# Shaping a minibinder for phosphoribosyl anthranilate isomerase

The starting design is a 77-residue minibinder that lays two helices against N-(5'-phosphoribosyl)anthranilate isomerase from Candidatus Gottesmanbacteria. All structures and binding effects here are computed, not measured, and may be mistaken.

Target: MKTLIKICGIKDLAEAGMAIKNGADILGFNLVKTSKRYIEPKVAKNIIKKIDRRKVEIAGVFQNEEKEKDIEITDFLKLDLVQLHGEEEPEIYRRLKTKIIKVFPVERDFDVDKLLLEMKQSKADFYLLDRRNQGSGERIDVEKARRVAEKFSLFLAGGLNPENVKKVVEKVKPYAVDVASGVESGGRKDMLKIQKFIRMVRSIS

Starting design: NSNYSEEEREQLKQYISQSKEILEEFFEDDDEEGAEELLIELMESFAAATKNPELAKDFAAQLVEVFLELREAKKKQ

Folding the sequences together gives this model.
């Protein structure tokens, strides 16, 4: 299977439509109340009702909420994937029928061998690497990310955009790429950036 | 006959073309309410992408025309 494309931080119907029309595989809804990309579950449900779920899978992003609340929202939205961005243990969430993405925020100079051991112990279905620090503009080390992708089903995130994603995918060969701000303008999804991002990833396969 | 750059004209053209395709799908699904919501949100997206207020107004005017044409075409089916 070719590298999948996740467009995260969907906040309205137009953004979902842009992503689906251009061939996104997964739409992400940010359910973390402190996030600038937060969407209320009722609003997310109204969007999800209007899209063709045969074309995309739906992921919800959670961070350090109570398990029972996460389960309630997952069932309410009928999520396909649950992304755990905090310190949540995936094993506690195994009763969910969904797939679990466990996020590992990393520093530029992270110890990849230590991370691989942590991932093995977490027992998630998928693993996401994201930058912990966005202020420097530095992306995750591609050679370290490649080592992770060789062992696990990796979602690669952290500063991806239409200009850099092709080269990163060629070197890392992740299970999926995940993008939010890299396809935005003025805090909203930008149709042409989404189109270019997806075309660049698809050009490899 | 426009004061827009070539880049701005291409941006407008591509946004209109893709927006029309997305709107068409909603009319084909008999979801006019969704198409109305989408119309407004597409205008907001373009306004955020362009930074040129006159281009944003032109986009909005053109997209409203597209919306009305699609609605009329659906009524004739």
């Amino acid at each position: 299977m070719k590298t999948l494309i996740k467009i995260c931080g969907i906040k309205d119907l137009a953004e979902a439509g842009m992503a689906i029309k251009n061939g996104a595989d997964i739409l992400g809804f940010n359910l973390v109340k402190t996030s600038k990309r937060y969407i209320e579950p009722k609003v997310a449900k109204n969007i999800i009702k209007k899209i063709d779920r045969r074309k995309v899978e739906i992921a919800g992003v959670f961070q350090n909420e109570e398990k029972e609340k996460d389960i309630e929202i997952t069932d309410f939205l009928k999520l396909d994937l649950v992304q755990l961005h905090g310190e949540e243990e995936p094993e506690i969430y195994r009763r969910l029928k969904t797939k679990i993405i466990k996020v590992f925020p990393v520093e530029r100079d992270f110890d990849v061998d230590k991370l691989l051991l942590e991932m093995k112990q977490s027992k998630a279905d998928f693993y996401l690497l994201d930058r912990r620090n966005q202020g420097s503009g530095e992306r995750i080390d591609v050679e370290k990310a490649r080592r992770v992708a060789e062992k696990f089903s990796l979602f690669l995130a952290g500063g991806l955009n239409p200009e850099n994603v092709k080269k990163v995918v060629e070197k890392v060969k992740p299970y999926a790429v995940d993008v939010a701000s890299g396809v935005e303008s003025g805090g909203r999804k930008d149709m042409l950036k989404i189109q270019k991002f997806i075309r660049m990833v698809r050009s490899i396969s | 006959n426009s004061n827009y750059s070539e880049e701005e004209r291409e941006q407008l053209k591509q946004y209109i073309s893709q927006s029309k395709e997305i709107l068409e799908e909603f009319f084909e699904d008999d979801d006019e309410e969704g198409a109305e919501e989408l119309l407004i949100e597409l205008m907001e997206s373009f306004a955020a992408a362009t930074k040129n207020p006159e281009l944003a107004k032109d986009f909005a005017a053109q997209l409203v025309e597209v919306f009305l044409e699609l609605r009329e075409a659906k009524k004739k089916q």

The binder's first helix runs from the target's M191 and L192, past K21, to L13. Its second helix covers the target's D12, L13 and A14 and reaches the loop bearing R188. Each new design makes replacements in the incumbent, the best design so far, and is compared with it.

## The first helix and its neighbors

Are E21D and F26V together bad news for predicted binding? Yes, very bad: the model cannot place the binder confidently. In the incumbent, E21 forms a salt bridge with target K21, and F26 rests on target L13. Both replacements shorten the reach, which may put those partners out of range.

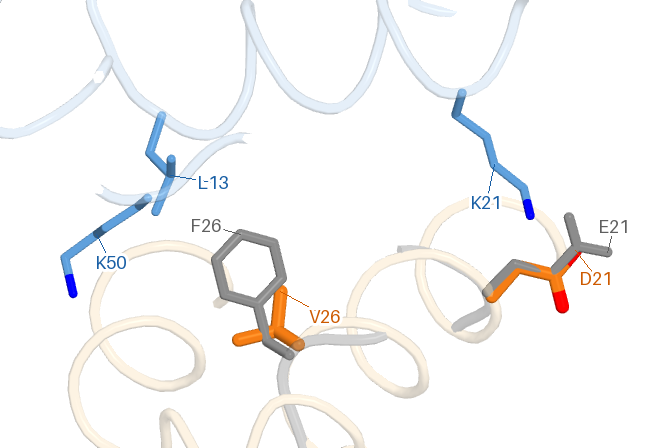
E21D and F26V, overlaid on the earlier pose near target L13, K21 and K50, with old side chains gray, new ones orange and target residues blue. Here and below, any dashes link polar atoms that lie close in one sampled model; some don't hold up in repeat predictions, and the text doesn't count them.

Do I22V and L38I strengthen the modelled hold on the target? No, it gets much weaker. The binder's V22 still meets target G17 and K21, and its I38 still meets target L13 and A14. Farther off, binder Q11 leaves target L192 and binder Q18 loses its hydrogen bond to target N22, so the helices may be seated differently.

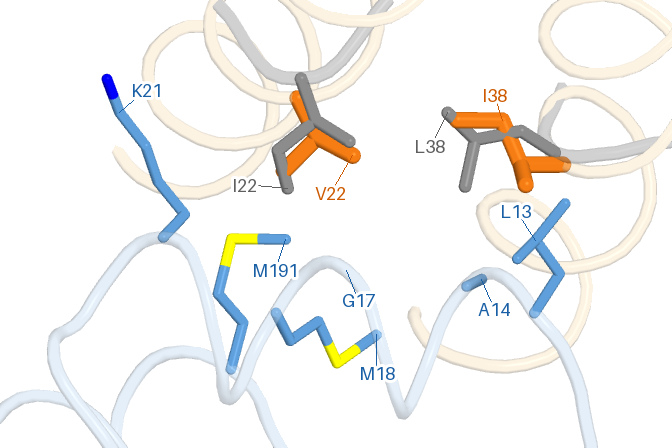
I22V and L38I beside target L13, A14, G17 and K21.

Suppose Q18L is introduced: what happens to binding? It is predicted to weaken sharply, with no reliable pose. The binder's Q18 lies against target K21 and M191 and hydrogen-bonds to target N22. Leucine is similar in size but cannot make that bond, suggesting that this spot needs a polar tip.

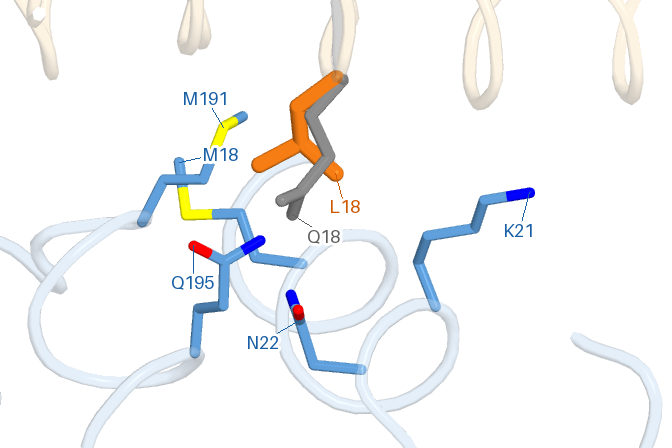
Q18L, overlaid on the earlier pose near target K21, N22 and M191.

Would I22S with A48F be a gain or a loss? A large predicted loss, leaving the binder's position uncertain. Serine removes most of the nonpolar side chain that covers target G17 and K21, while phenylalanine adds bulk where alanine sits against target R188. Either could be responsible.

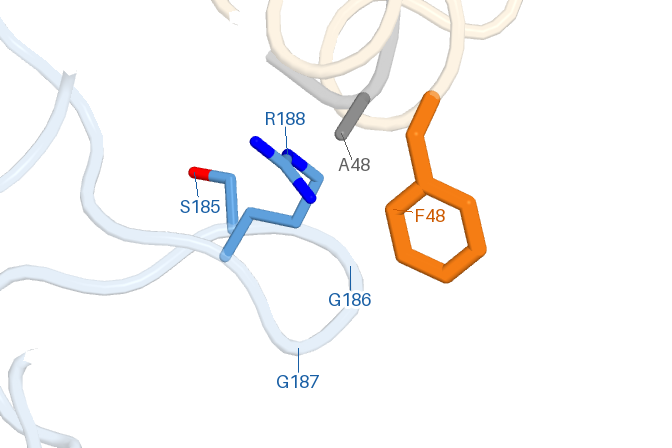
A48F, overlaid on the earlier pose near target G186 and R188.

Does the F26W variant retain less predicted affinity than the incumbent? No, it holds more and becomes the incumbent. The larger ring keeps target L13 and adds G17, where the lack of a side chain plausibly leaves room to fill. Nearby, binder I22 shifts from target K21 to M18, and binder E25 gives up its salt bridge to target K21.

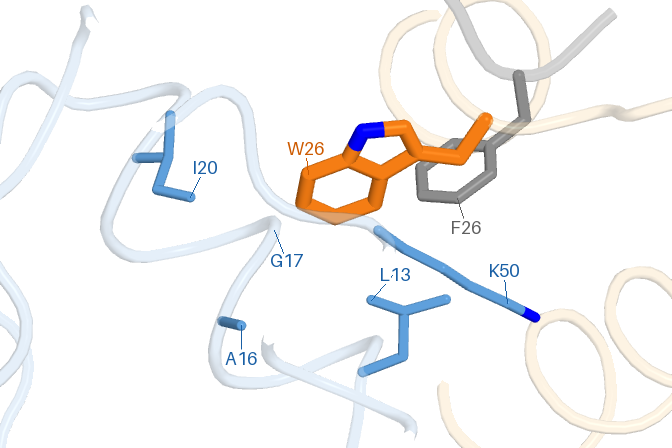
F26W next to target L13, G17, I20 and K50.

## Polar contacts along the two helices

Is pairing E21Q with E41H bad news for modelled binding? Yes, severely so, and no trustworthy pose emerges. Glutamine forfeits the salt bridge to target K21. Histidine's ring may be unable to reproduce the hydrogen bonds from binder E41 to the backbone of target L13 and A14.

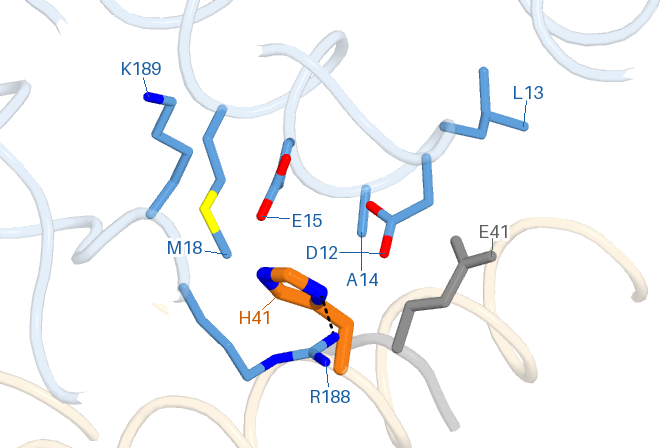
E41H among target D12, L13, A14 and R188.

Do E41Q and E44Q strengthen the predicted grip? Yes, and both are carried forward. The binder's Q41 keeps the backbone hydrogen bonds to target L13 and A14 without putting a negative charge beside target D12. Its Q44 trades a salt bridge with target R188 for a hydrogen bond. Relief of repulsion is a likely explanation, though the replacements are not tested separately.

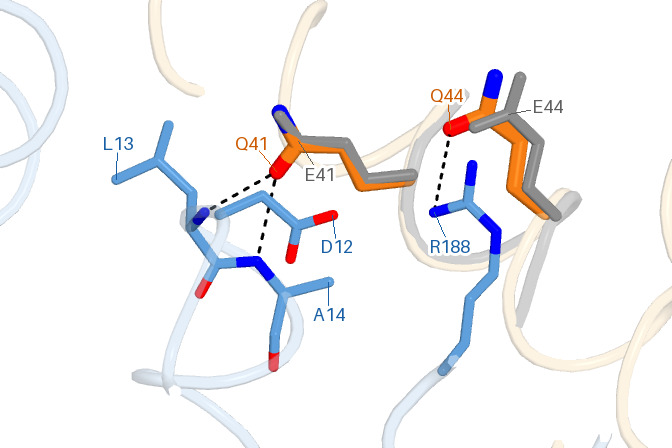
E41Q and E44Q facing target D12, L13, A14 and R188.

## Around the target's M191 and R188

Suppose Y15H and E37Q go in together: how does binding respond? It is expected to weaken. Histidine still touches target M191 and L192 but loses tyrosine's hydrogen bond to the M191 backbone. Binder position 37 has no lasting contact before or after, so suspicion falls mainly on the smaller ring.

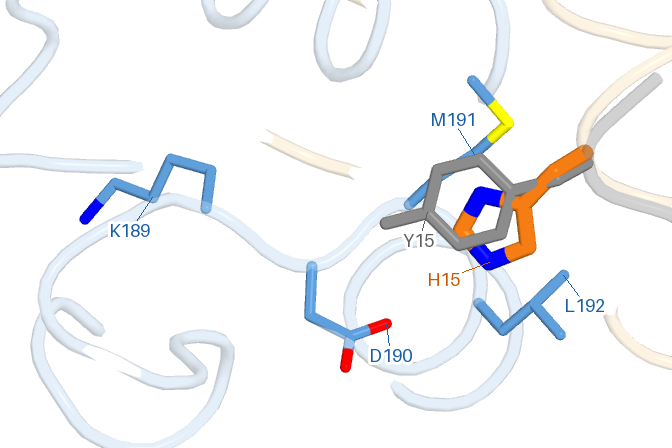
Y15H beside target M191 and L192.

Would Y15W with A48N be a predicted gain or loss? Neither, so the incumbent stays. Tryptophan also loses the bond to target M191, but spreads onto target M18 and D190. Asparagine adds a hydrogen bond to the backbone of target G186. These new contacts may offset what is lost.

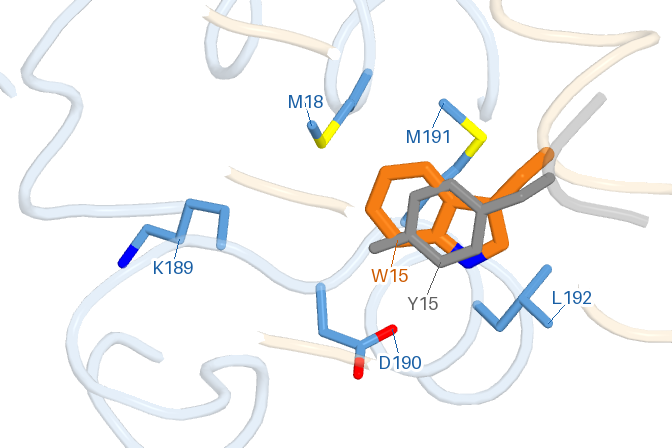
Y15W against target M18, D190, M191 and L192.

## From the target's L13 out to L192

Does the design with Q41T and A48Q retain less computed affinity? Yes, far less. Threonine still touches target D12, but the hydrogen bonds to the backbone of target L13 and A14 vanish, probably because it is too short. The binder's Q48 adds contact with target G186, and its share in the result is unknown.

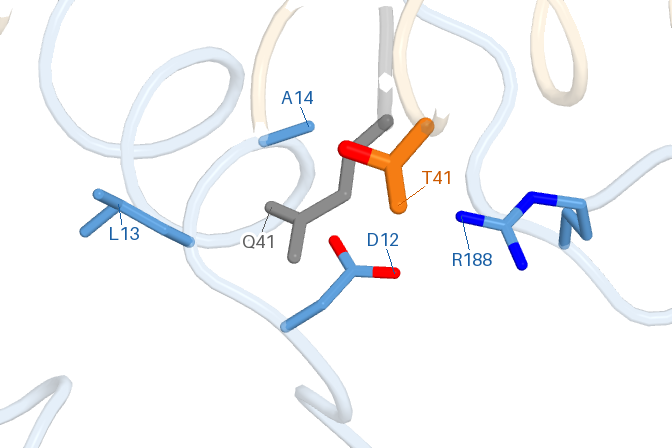
Q41T near target D12, L13 and A14.

Is L38V bad news for predicted binding? Yes, it weakens. Valine touches the same target residues, L13 and A14, while binder W26 loses contact with target G17. The shorter side chain, branched close to the backbone, probably fills this nonpolar patch less well than leucine.

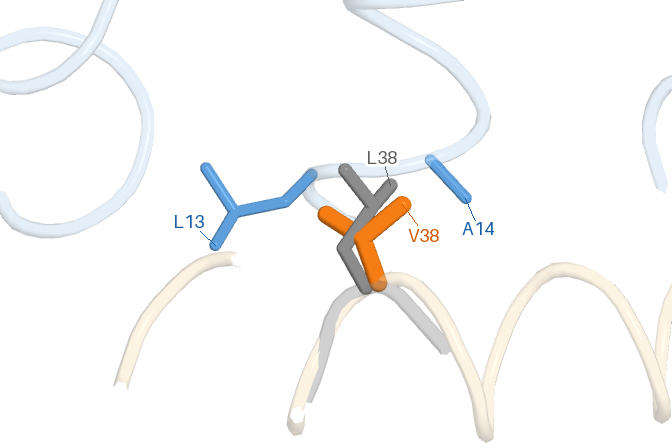
L38V against target L13 and A14.

Do Q11L and E21R tighten the modelled interaction? No, they weaken it greatly. Leucine lies on target L192 as glutamine does. Arginine, however, turns the salt bridge with target K21 into a meeting of positive charges, the likelier cause.

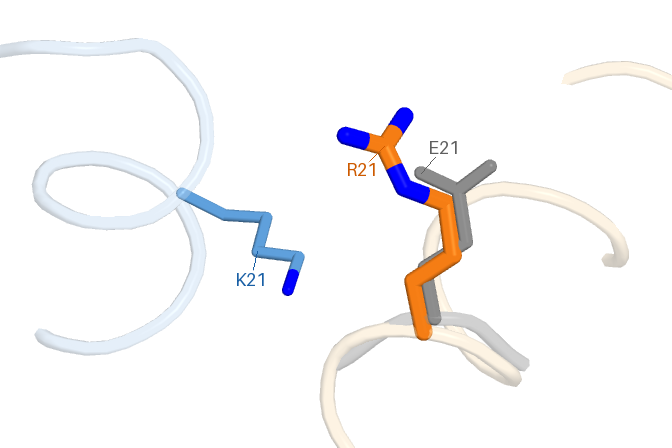
E21R beside target K21.

Suppose E37G is introduced: what becomes of binding? Little change is predicted, and the replacement is not kept. Neither glutamate nor glycine makes a persistent contact with the target here, which fits a dispensable side chain.

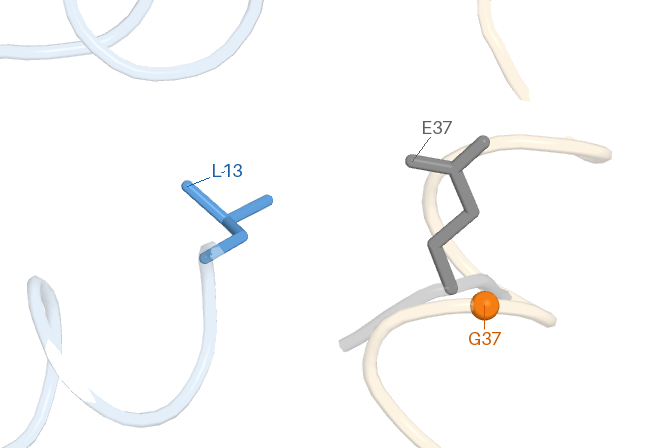
E37G near target L13.

Would S19D with E37P be a gain or a loss? A heavy predicted loss, with no convincing placement of the binder. The binder's S19 only grazes target M191 and its E37 is not engaged, so existing contacts explain little. Proline may disrupt the second helix, or aspartate may bring an unwelcome charge near the methionine.

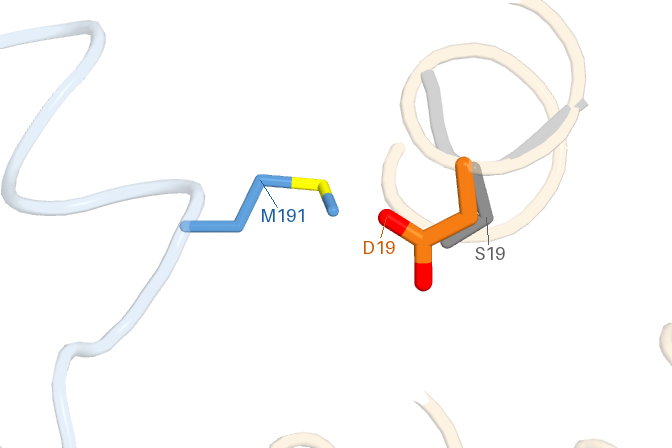
S19D, overlaid on the earlier pose near target M191.

## The rims of the interface

Does the Q44A variant retain less predicted affinity than the incumbent? No, about the same, and glutamine stays. Alanine still touches target R188 but cannot hydrogen-bond to it. That bond therefore seems to contribute little.

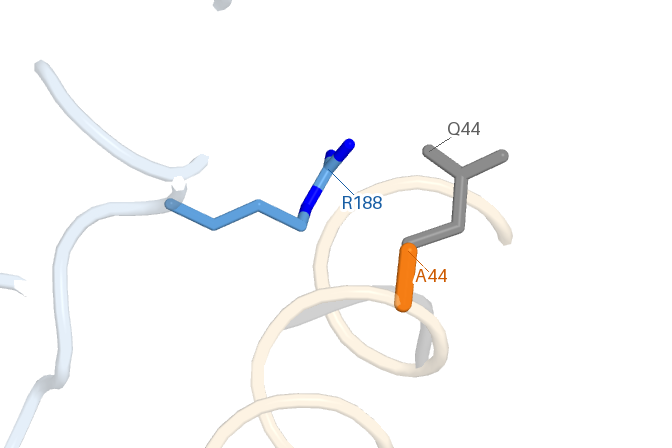
Q44A next to target R188.

Are Q14L and L38I bad news for computed binding? Yes, it falls steeply. Leucine keeps glutamine's contact with target L192, while binder I38 holds target L13 but loses A14. Every design with isoleucine or valine at binder position 38 has fared worse, which points to the shape of that side chain without clearing Q14L.

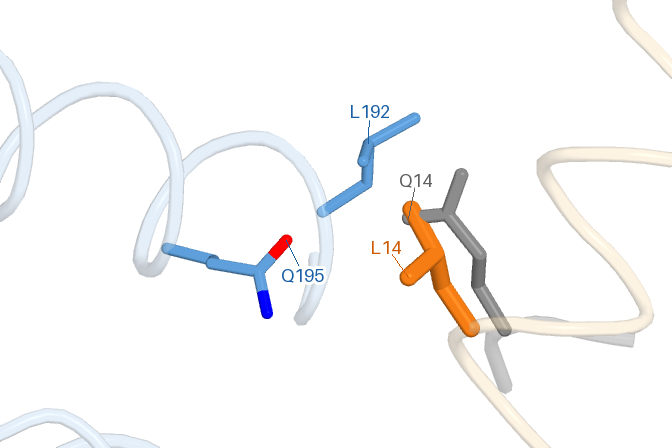
Q14L near target L192 and Q195.

Do Q11F and Y15H strengthen the predicted hold? No, it gets weaker. Phenylalanine keeps the contact with target L192, but histidine loses both the packing and the hydrogen bond that tyrosine makes with target M191. This echoes the earlier Y15H design, although neither tests that replacement alone.

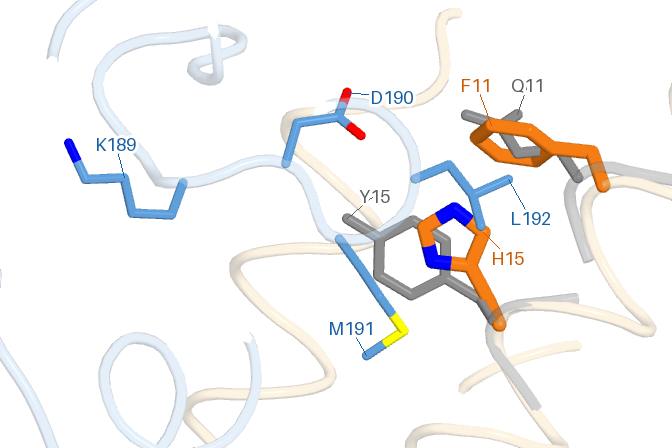
Y15H and Q11F around target M191 and L192.

Suppose E25Y and W26F are introduced together: what happens to binding? It is predicted to improve, and both are kept. In the incumbent, binder E25 forms a salt bridge with target K55. Tyrosine instead lies on target I20 and K21 and hydrogen-bonds to the backbone of target D52. Binder F26 keeps tryptophan's contacts with target L13, G17 and K50 but gives up I20. Since tryptophan earlier beat phenylalanine, the tyrosine or the pairing of the two rings probably explains the gain.

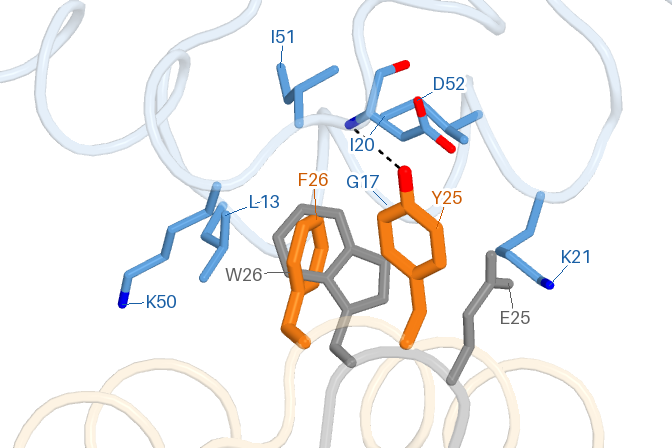
W26F and E25Y among target L13, G17, I20, K21, K50 and D52.

## The resulting complex

This last design is the best overall, predicted to bind far better than the start and with a confidently modelled interface. It differs from the start by E25Y, E41Q and E44Q, as position 26 has returned to phenylalanine.

Final design: NSNYSEEEREQLKQYISQSKEILEYFFEDDDEEGAEELLIQLMQSFAAATKNPELAKDFAAQLVEVFLELREAKKKQ

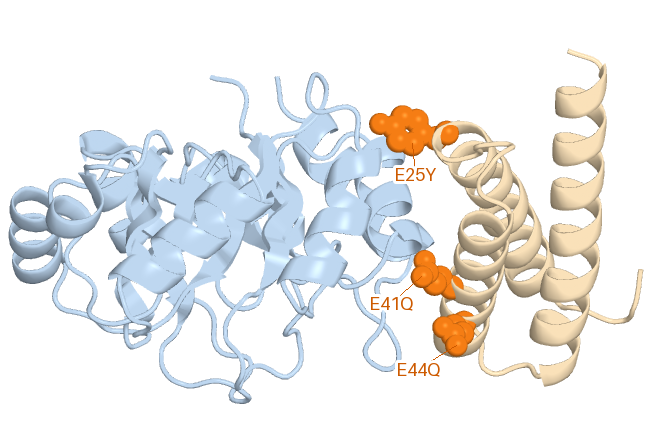
The whole final complex, with the target pale blue, the binder pale orange and the side chains that differ from the start as orange spheres.

## What this target wants

The predictions favor good nonpolar coverage of the target's L13, A14, G17 and I20. On the binder, that means leucine at 38 and aromatic rings at 25 and 26, with isoleucine retained at 22. At the other end of the site, a large aromatic side chain at binder position 15 suits target M191 and L192.

They also favor polar side chains with enough reach. Glutamine at binder position 41 bonds to the backbone of target L13 and A14 without repelling D12, and glutamine at 18 bonds to target N22. Glutamate at binder position 21 looks worth keeping near target K21, though it is only ever replaced alongside another residue and its salt bridge is absent from the final model. Binder positions 37 and 44 are more forgiving, accepting glycine and alanine respectively.

The models argue against leucine at binder position 18 and valine at 38. With less certainty, because the evidence comes from paired replacements, they also discourage isoleucine at 38, histidine at 15, threonine or histidine at 41, proline within the second helix, and like charges facing the target's D12 or K21.